Q: How does a small helical binder cover a site where aromatic and aliphatic side chains lie among charged ones? The target is ribosomal silencing factor RsfS from an Acholeplasmataceae bacterium.

Target: MEILKDVIKSLYDAKVEDIKIYDTAKITPFYDLVVNATANNSRQLSATVQKLRKLSEEKGYYLKGIEGLSGGYWALIDMREVLVNIFLTEEREKYNLDKLWKDLPQINPETYL

Starting minibinder: MRRDDDDDEDLKEIIRRMIRRLRRRGLYRLLVIFELLYDMVKKGGNVSEEDVEALAEIVEEED

A: It has to bury greasy surface while leaving charges water or a partner. All structures and binding outcomes here are computed predictions, not measurements. Each step changes the parent sequence, meaning the best binder so far.

Q: In the binder's third helix, I58 rests against target K94 and Y95. Is I58→D a better binder, worse, or equivalent?

A: Worse, as predicted. Aspartate only grazes K94 and leaves Y95. A negative charge near lysine apparently cannot replace the lost nonpolar packing.

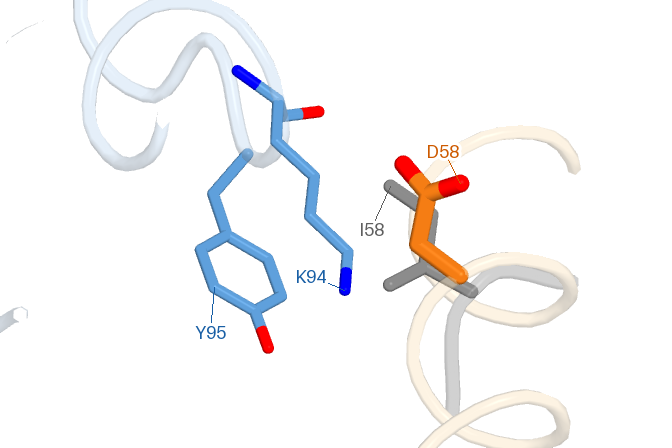
I58→D beside target K94 and Y95, with the old side chain gray, the new one orange and target residues blue. Each close-up shows one of several predicted models, with close polar atoms joined by dashes; only those that persist from model to model count as bonds in the text.

Q: K43, in the binder's second helix, leans on target I27. How does K43→R alter recognition?

A: Predicted recognition is essentially unchanged. Arginine also meets I27, probably because both side chains offer a long hydrocarbon stem. Lysine stays.

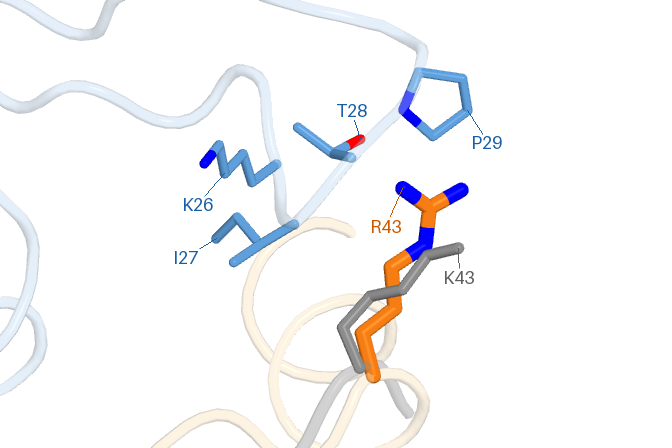
K43→R near target K26, I27, T28 and P29.

Q: On that helix, Y28 touches target E67 and hydrogen-bonds to D78, while binder D39 touches and hydrogen-bonds to target T28. Is Y28→V + D39→L a good idea?

A: A bad one; modelled binding drops. The replacements still touch E67 and T28, but neither side chain can hydrogen-bond. Binder V32 also loses target L83, and binder I58 loses target Y95. Either change could be responsible.

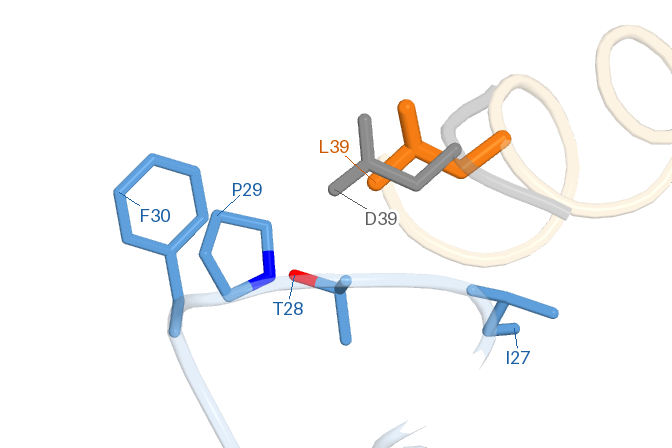
D39→L near target I27, T28, P29 and F30.

Q: Binder I33, in the second helix, sits among target W74, L97 and W101. Does I33→Q weaken or strengthen binding?

A: Neither; predicted binding is steady. Glutamine keeps the same neighbours, suggesting that this greasy spot tolerates an amide. The change is not kept.

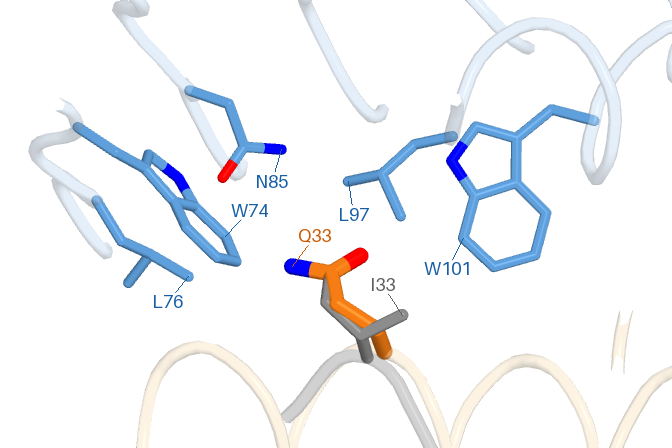
I33→Q among target W74, L76, N85, L97 and W101.

Q: A turn along, binder L37 contacts target L100. Where does L37→I land relative to the parent sequence?

A: On par in the predictions, so leucine remains. Isoleucine, branched nearer the backbone, only brushes target L100 and W101, yet the looser fit seems to cost little.

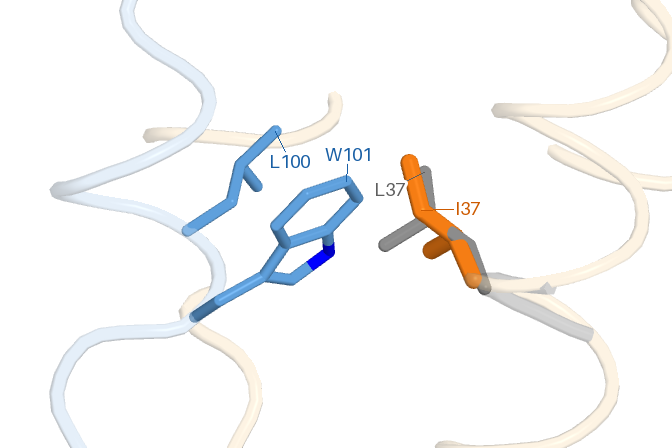
L37→I beside target L100 and W101.

Q: The binder's second-helix M40 nestles against target I27, W101 and L104. Its third-helix E62 forms a salt bridge with target K94 and a hydrogen bond with Y95. Does M40→R + E62→R help, hurt, or do neither?

A: It hurts predicted binding badly, and no reliable bound arrangement emerges. Charge in a hydrophobic patch and repulsion from K94 are both plausible causes, but this step cannot separate them.

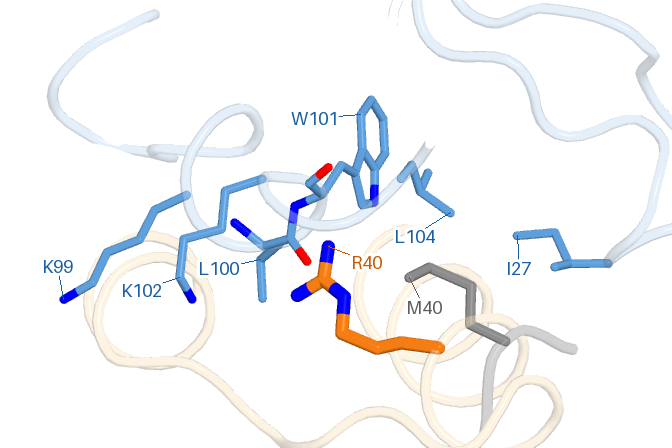
M40→R laid onto the parent sequence's pose, near target I27, L100, W101 and L104.

Q: Back at binder I33, against target W74, L97 and W101, is I33→Y better, worse, or equivalent?

A: Equivalent by prediction, and not adopted. Tyrosine keeps those neighbours, reaches target V34 and L83, and hydrogen-bonds to N85. Meanwhile binder V32 loses target L76 and L83, and binder L36 loses target T28. More contact at this position evidently need not mean a better design.

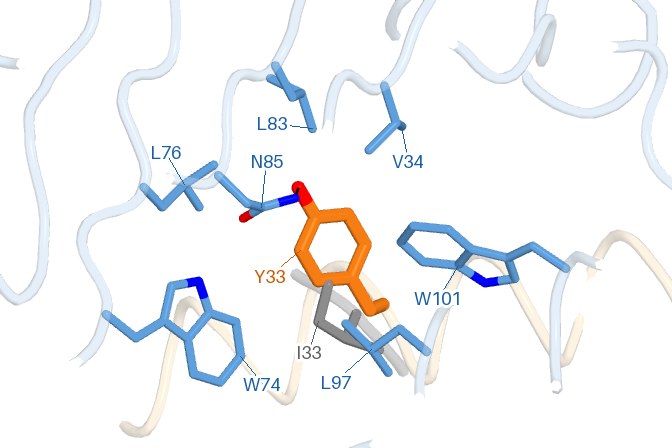
I33→Y among target V34, W74, L83, N85, L97 and W101.

Q: N46, in a binder loop, touches and hydrogen-bonds to target D103. What does N46→H do to recognition?

A: Computed recognition stays about level. Histidine lies against D103 without the hydrogen bond, which may be worth little where water can substitute. Asparagine stays.

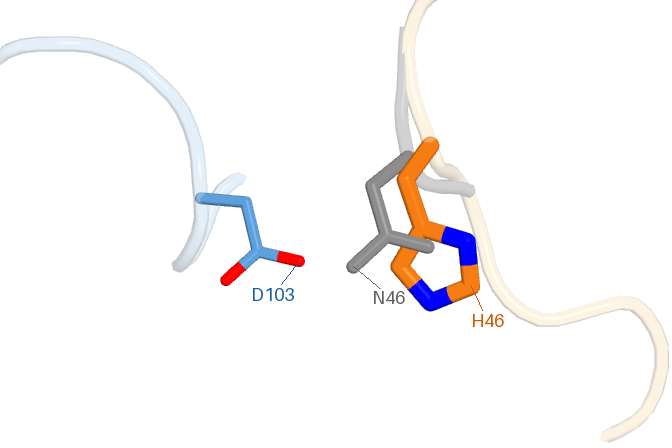
N46→H beside target D103.

Q: R29, in the binder's second helix, lies along target E67, G68, W74 and L76 and hydrogen-bonds to the W74 backbone. Is R29→Y a good or bad idea?

A: Bad; expected binding falls sharply. Tyrosine retains W74 and L76 but loses E67, G68 and the backbone bond. A rigid ring probably cannot place a donor where flexible arginine can.

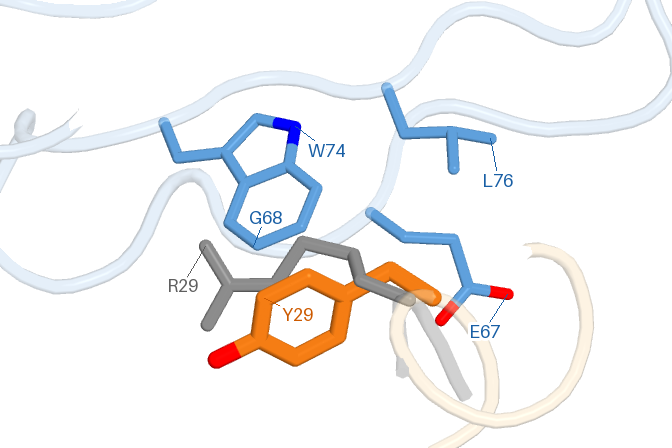
R29→Y near target E67, G68, W74 and L76.

Q: Binder I33 still touches target W74, L97 and W101. Does I33→A strengthen or weaken binding?

A: It strengthens predicted binding and enters the parent sequence. Alanine touches only L97. Elsewhere, binder Y28 gains target L76 and binder L55 gains target L100, while binder V32 and L36 lose the same contacts as with tyrosine. Since glutamine and tyrosine merely match isoleucine, a small side chain may let the helices settle more favorably.

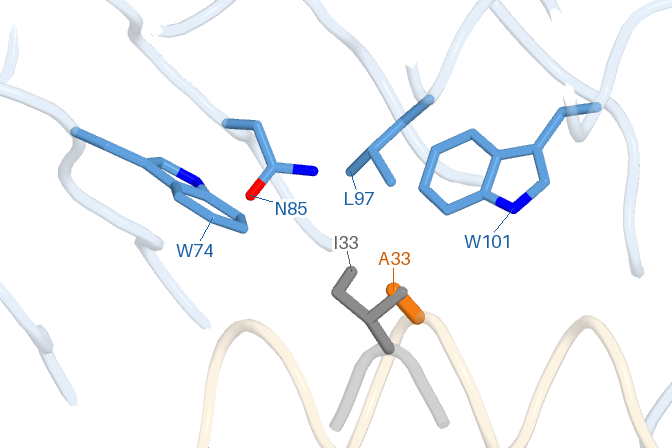
I33→A among target W74, N85, L97 and W101.

Q: In this parent sequence, loop residue N46 hydrogen-bonds to target D103. Where does N46→Y land?

A: About level, as modelled, so it is left behind. The ring rests on D103 without the bond, again suggesting that the bond is dispensable.

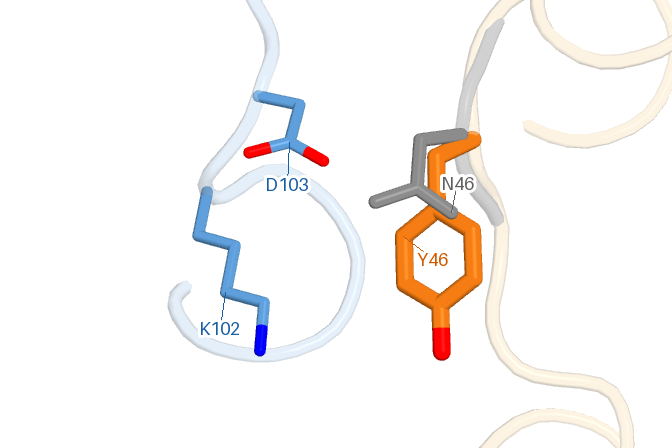
N46→Y near target K102 and D103.

Q: L36, in the binder's second helix, now fits against target T24 and W101. Is L36→F helpful, harmful, or neutral?

A: Very harmful in the prediction, which gives no trustworthy placement of the binder and so no contacts to interpret. Both residues are hydrophobic, so the likely problem is a ring too bulky for the space.

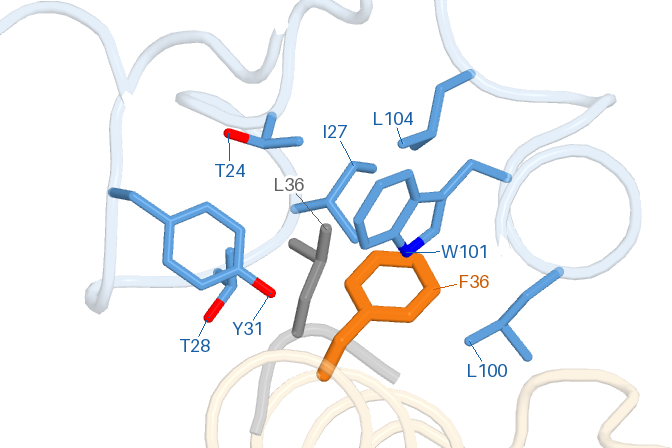
L36→F among target T24, I27, T28, Y31 and W101.

Q: Binder R29 still meets target E67, G68, W74 and L76, with its bond to the W74 backbone. G45, in the binder's loop, has no consistent partner. Is R29→Q + G45→V better, worse, or equivalent?

A: A better predicted binder, and both changes carry forward. Glutamine gives up G68 but keeps the rest, including the backbone bond that tyrosine loses. Valine reaches target D103. Binder V32 regains target L76 and binder E62 settles against target Y95, though binder Y28 loses its bond to target D78. The added packing may explain the gain, but neither change can be credited alone.

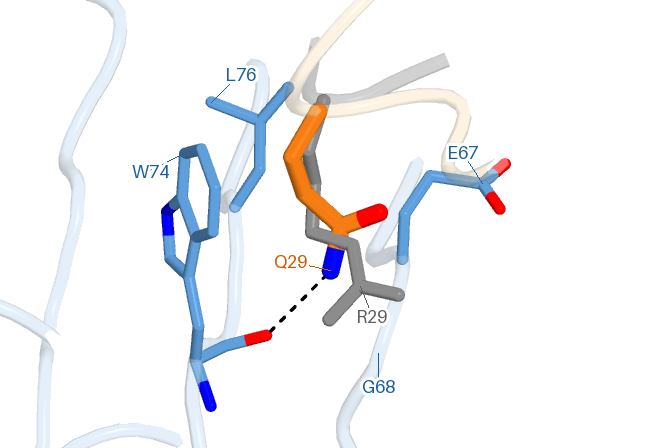
R29→Q near target E67, G68, W74 and L76.

Q: Binder D39 now touches target I27 and T28, hydrogen-bonding to the latter. How does D39→V affect recognition?

A: Modelled recognition hardly moves. Valine keeps only I27, so the T28 bond appears inessential in this background. Aspartate remains.

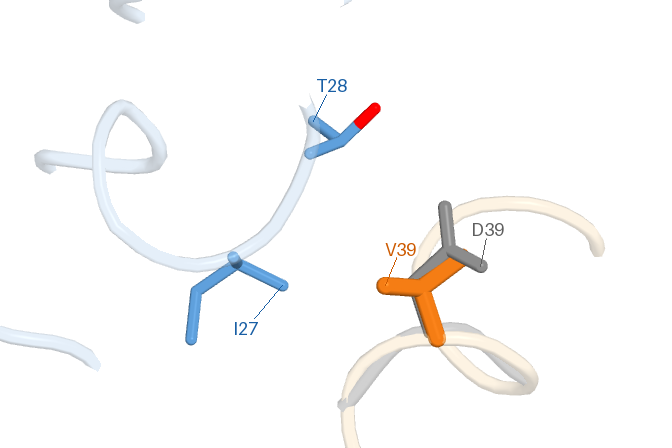
D39→V beside target I27 and T28.

Q: V32, in the binder's second helix, contacts target L76. Good idea or bad, V32→I?

A: Neither, really; predicted binding holds and valine stays. Isoleucine just skims target Y31, L76 and L83, so its extra carbon seems to find no snug space to fill.

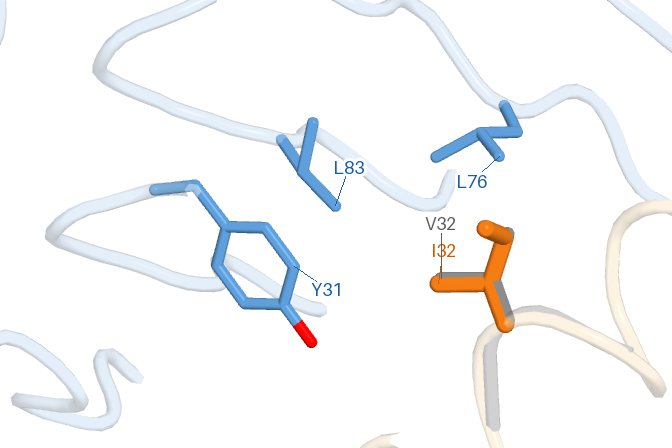
V32→I near target Y31, L76 and L83.

Q: With valine now next door, binder N46 touches and hydrogen-bonds to target D103. Does N46→Y weaken or strengthen binding here?

A: Neither, by prediction. Tyrosine again contacts D103 without the bond, so the new neighbour seems not to alter this position's tolerance. The parent sequence stands.

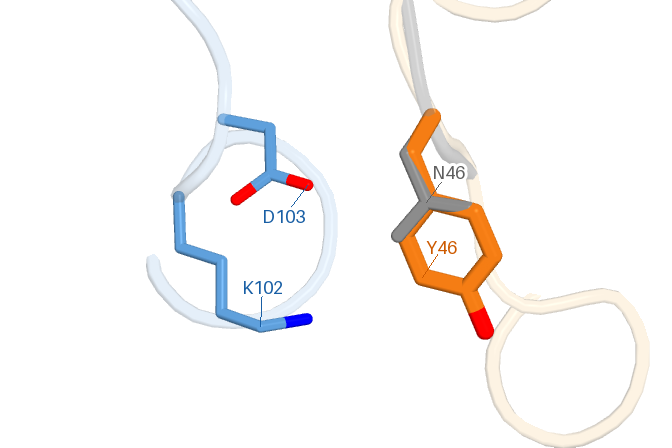
N46→Y beside target K102 and D103.

Q: E35, in the binder's second helix, has no lasting contact with the target. Where does E35→Q fall against the parent sequence?

A: On par, as computed, and it is not retained. Glutamine finds no partner either, which probably explains why removing the charge matters little.

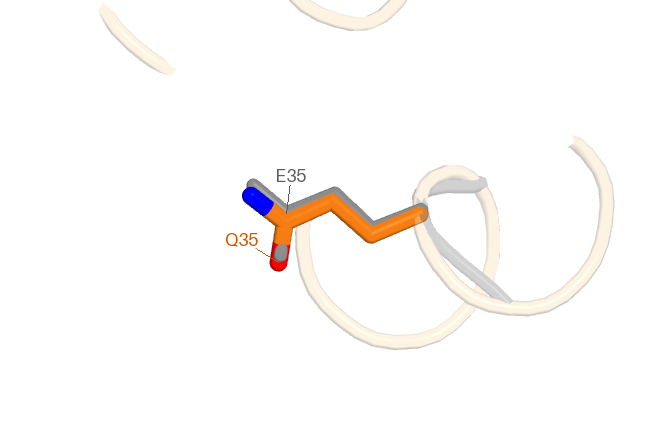
E35→Q, with no target residue near enough to draw.

Q: Binder V32 rests on target L76, while A54, in the binder's third helix, has no regular target partner. How does V32→S + A54→P rate?

A: It hurts predicted binding. Serine makes only glancing contact with target Y31, L76 and L83, and proline finds no partner. Binder Y28 and Q29 both lose target L76, and binder D51 loses target L100 while gaining a salt bridge to K102. Serine may weaken the hydrophobic patch and proline may distort its helix, but their effects are not separated.

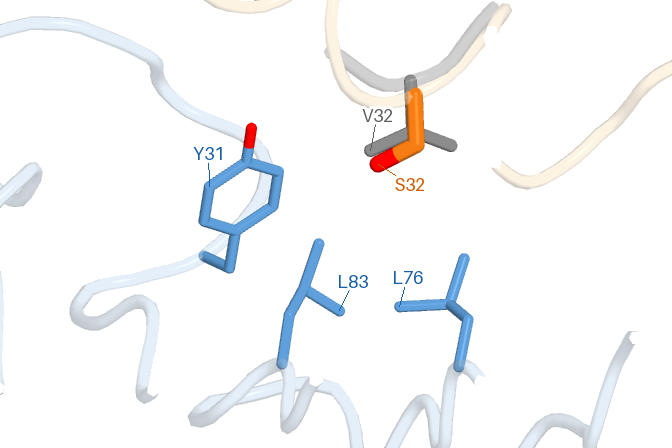
V32→S near target Y31, L76 and L83.

Q: Which design is best overall?

A: The one carrying R29→Q + I33→A + G45→V. It is predicted to bind far better than the start, with a confidently modelled interface.

Final minibinder: MRRDDDDDEDLKEIIRRMIRRLRRRGLYQLLVAFELLYDMVKKGVNVSEEDVEALAEIVEEED

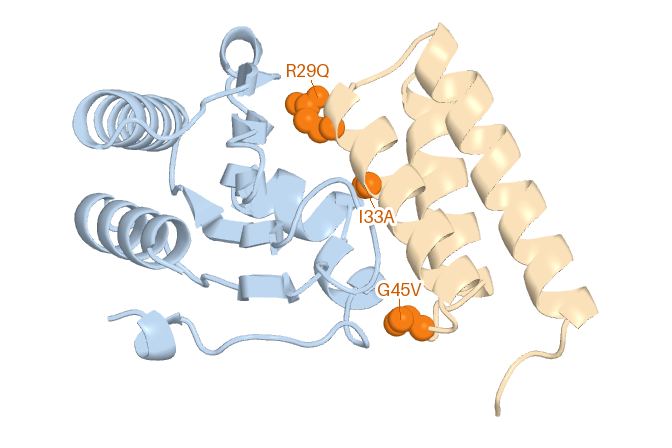
The final complex, with the target pale blue, the binder pale orange and side chains that differ from the start as orange spheres.

Q: What does this target want from a binder?

A: The predictions favor a closely fitted nonpolar face on the second helix. Binder L30, V32, L36, L37 and M40 together cover target W74, L76, Y95, L100, W101 and L104. Alanine does best of the residues tried at binder position 33, and leucine is much preferred to phenylalanine at 36. Position 29 appears to want a flexible donor, glutamine or arginine, for the target's W74 backbone, with binder Y28 alongside against target E67 and L76.

On the third helix, the favored design sets hydrophobic L55 and I58 against target Y95 and pairs acidic D51 and E62 with target K99 and K94. Its loop V45 adds contact with target D103. Binder positions 35, 39, 43 and 46 accept the single changes tried without clear gain.

The predictions argue against aromatic rings at binder positions 29 and 36 and aspartate at 58. They also disfavor Y28→V + D39→L, V32→S + A54→P and especially M40→R + E62→R, although those warnings apply only to the pairs.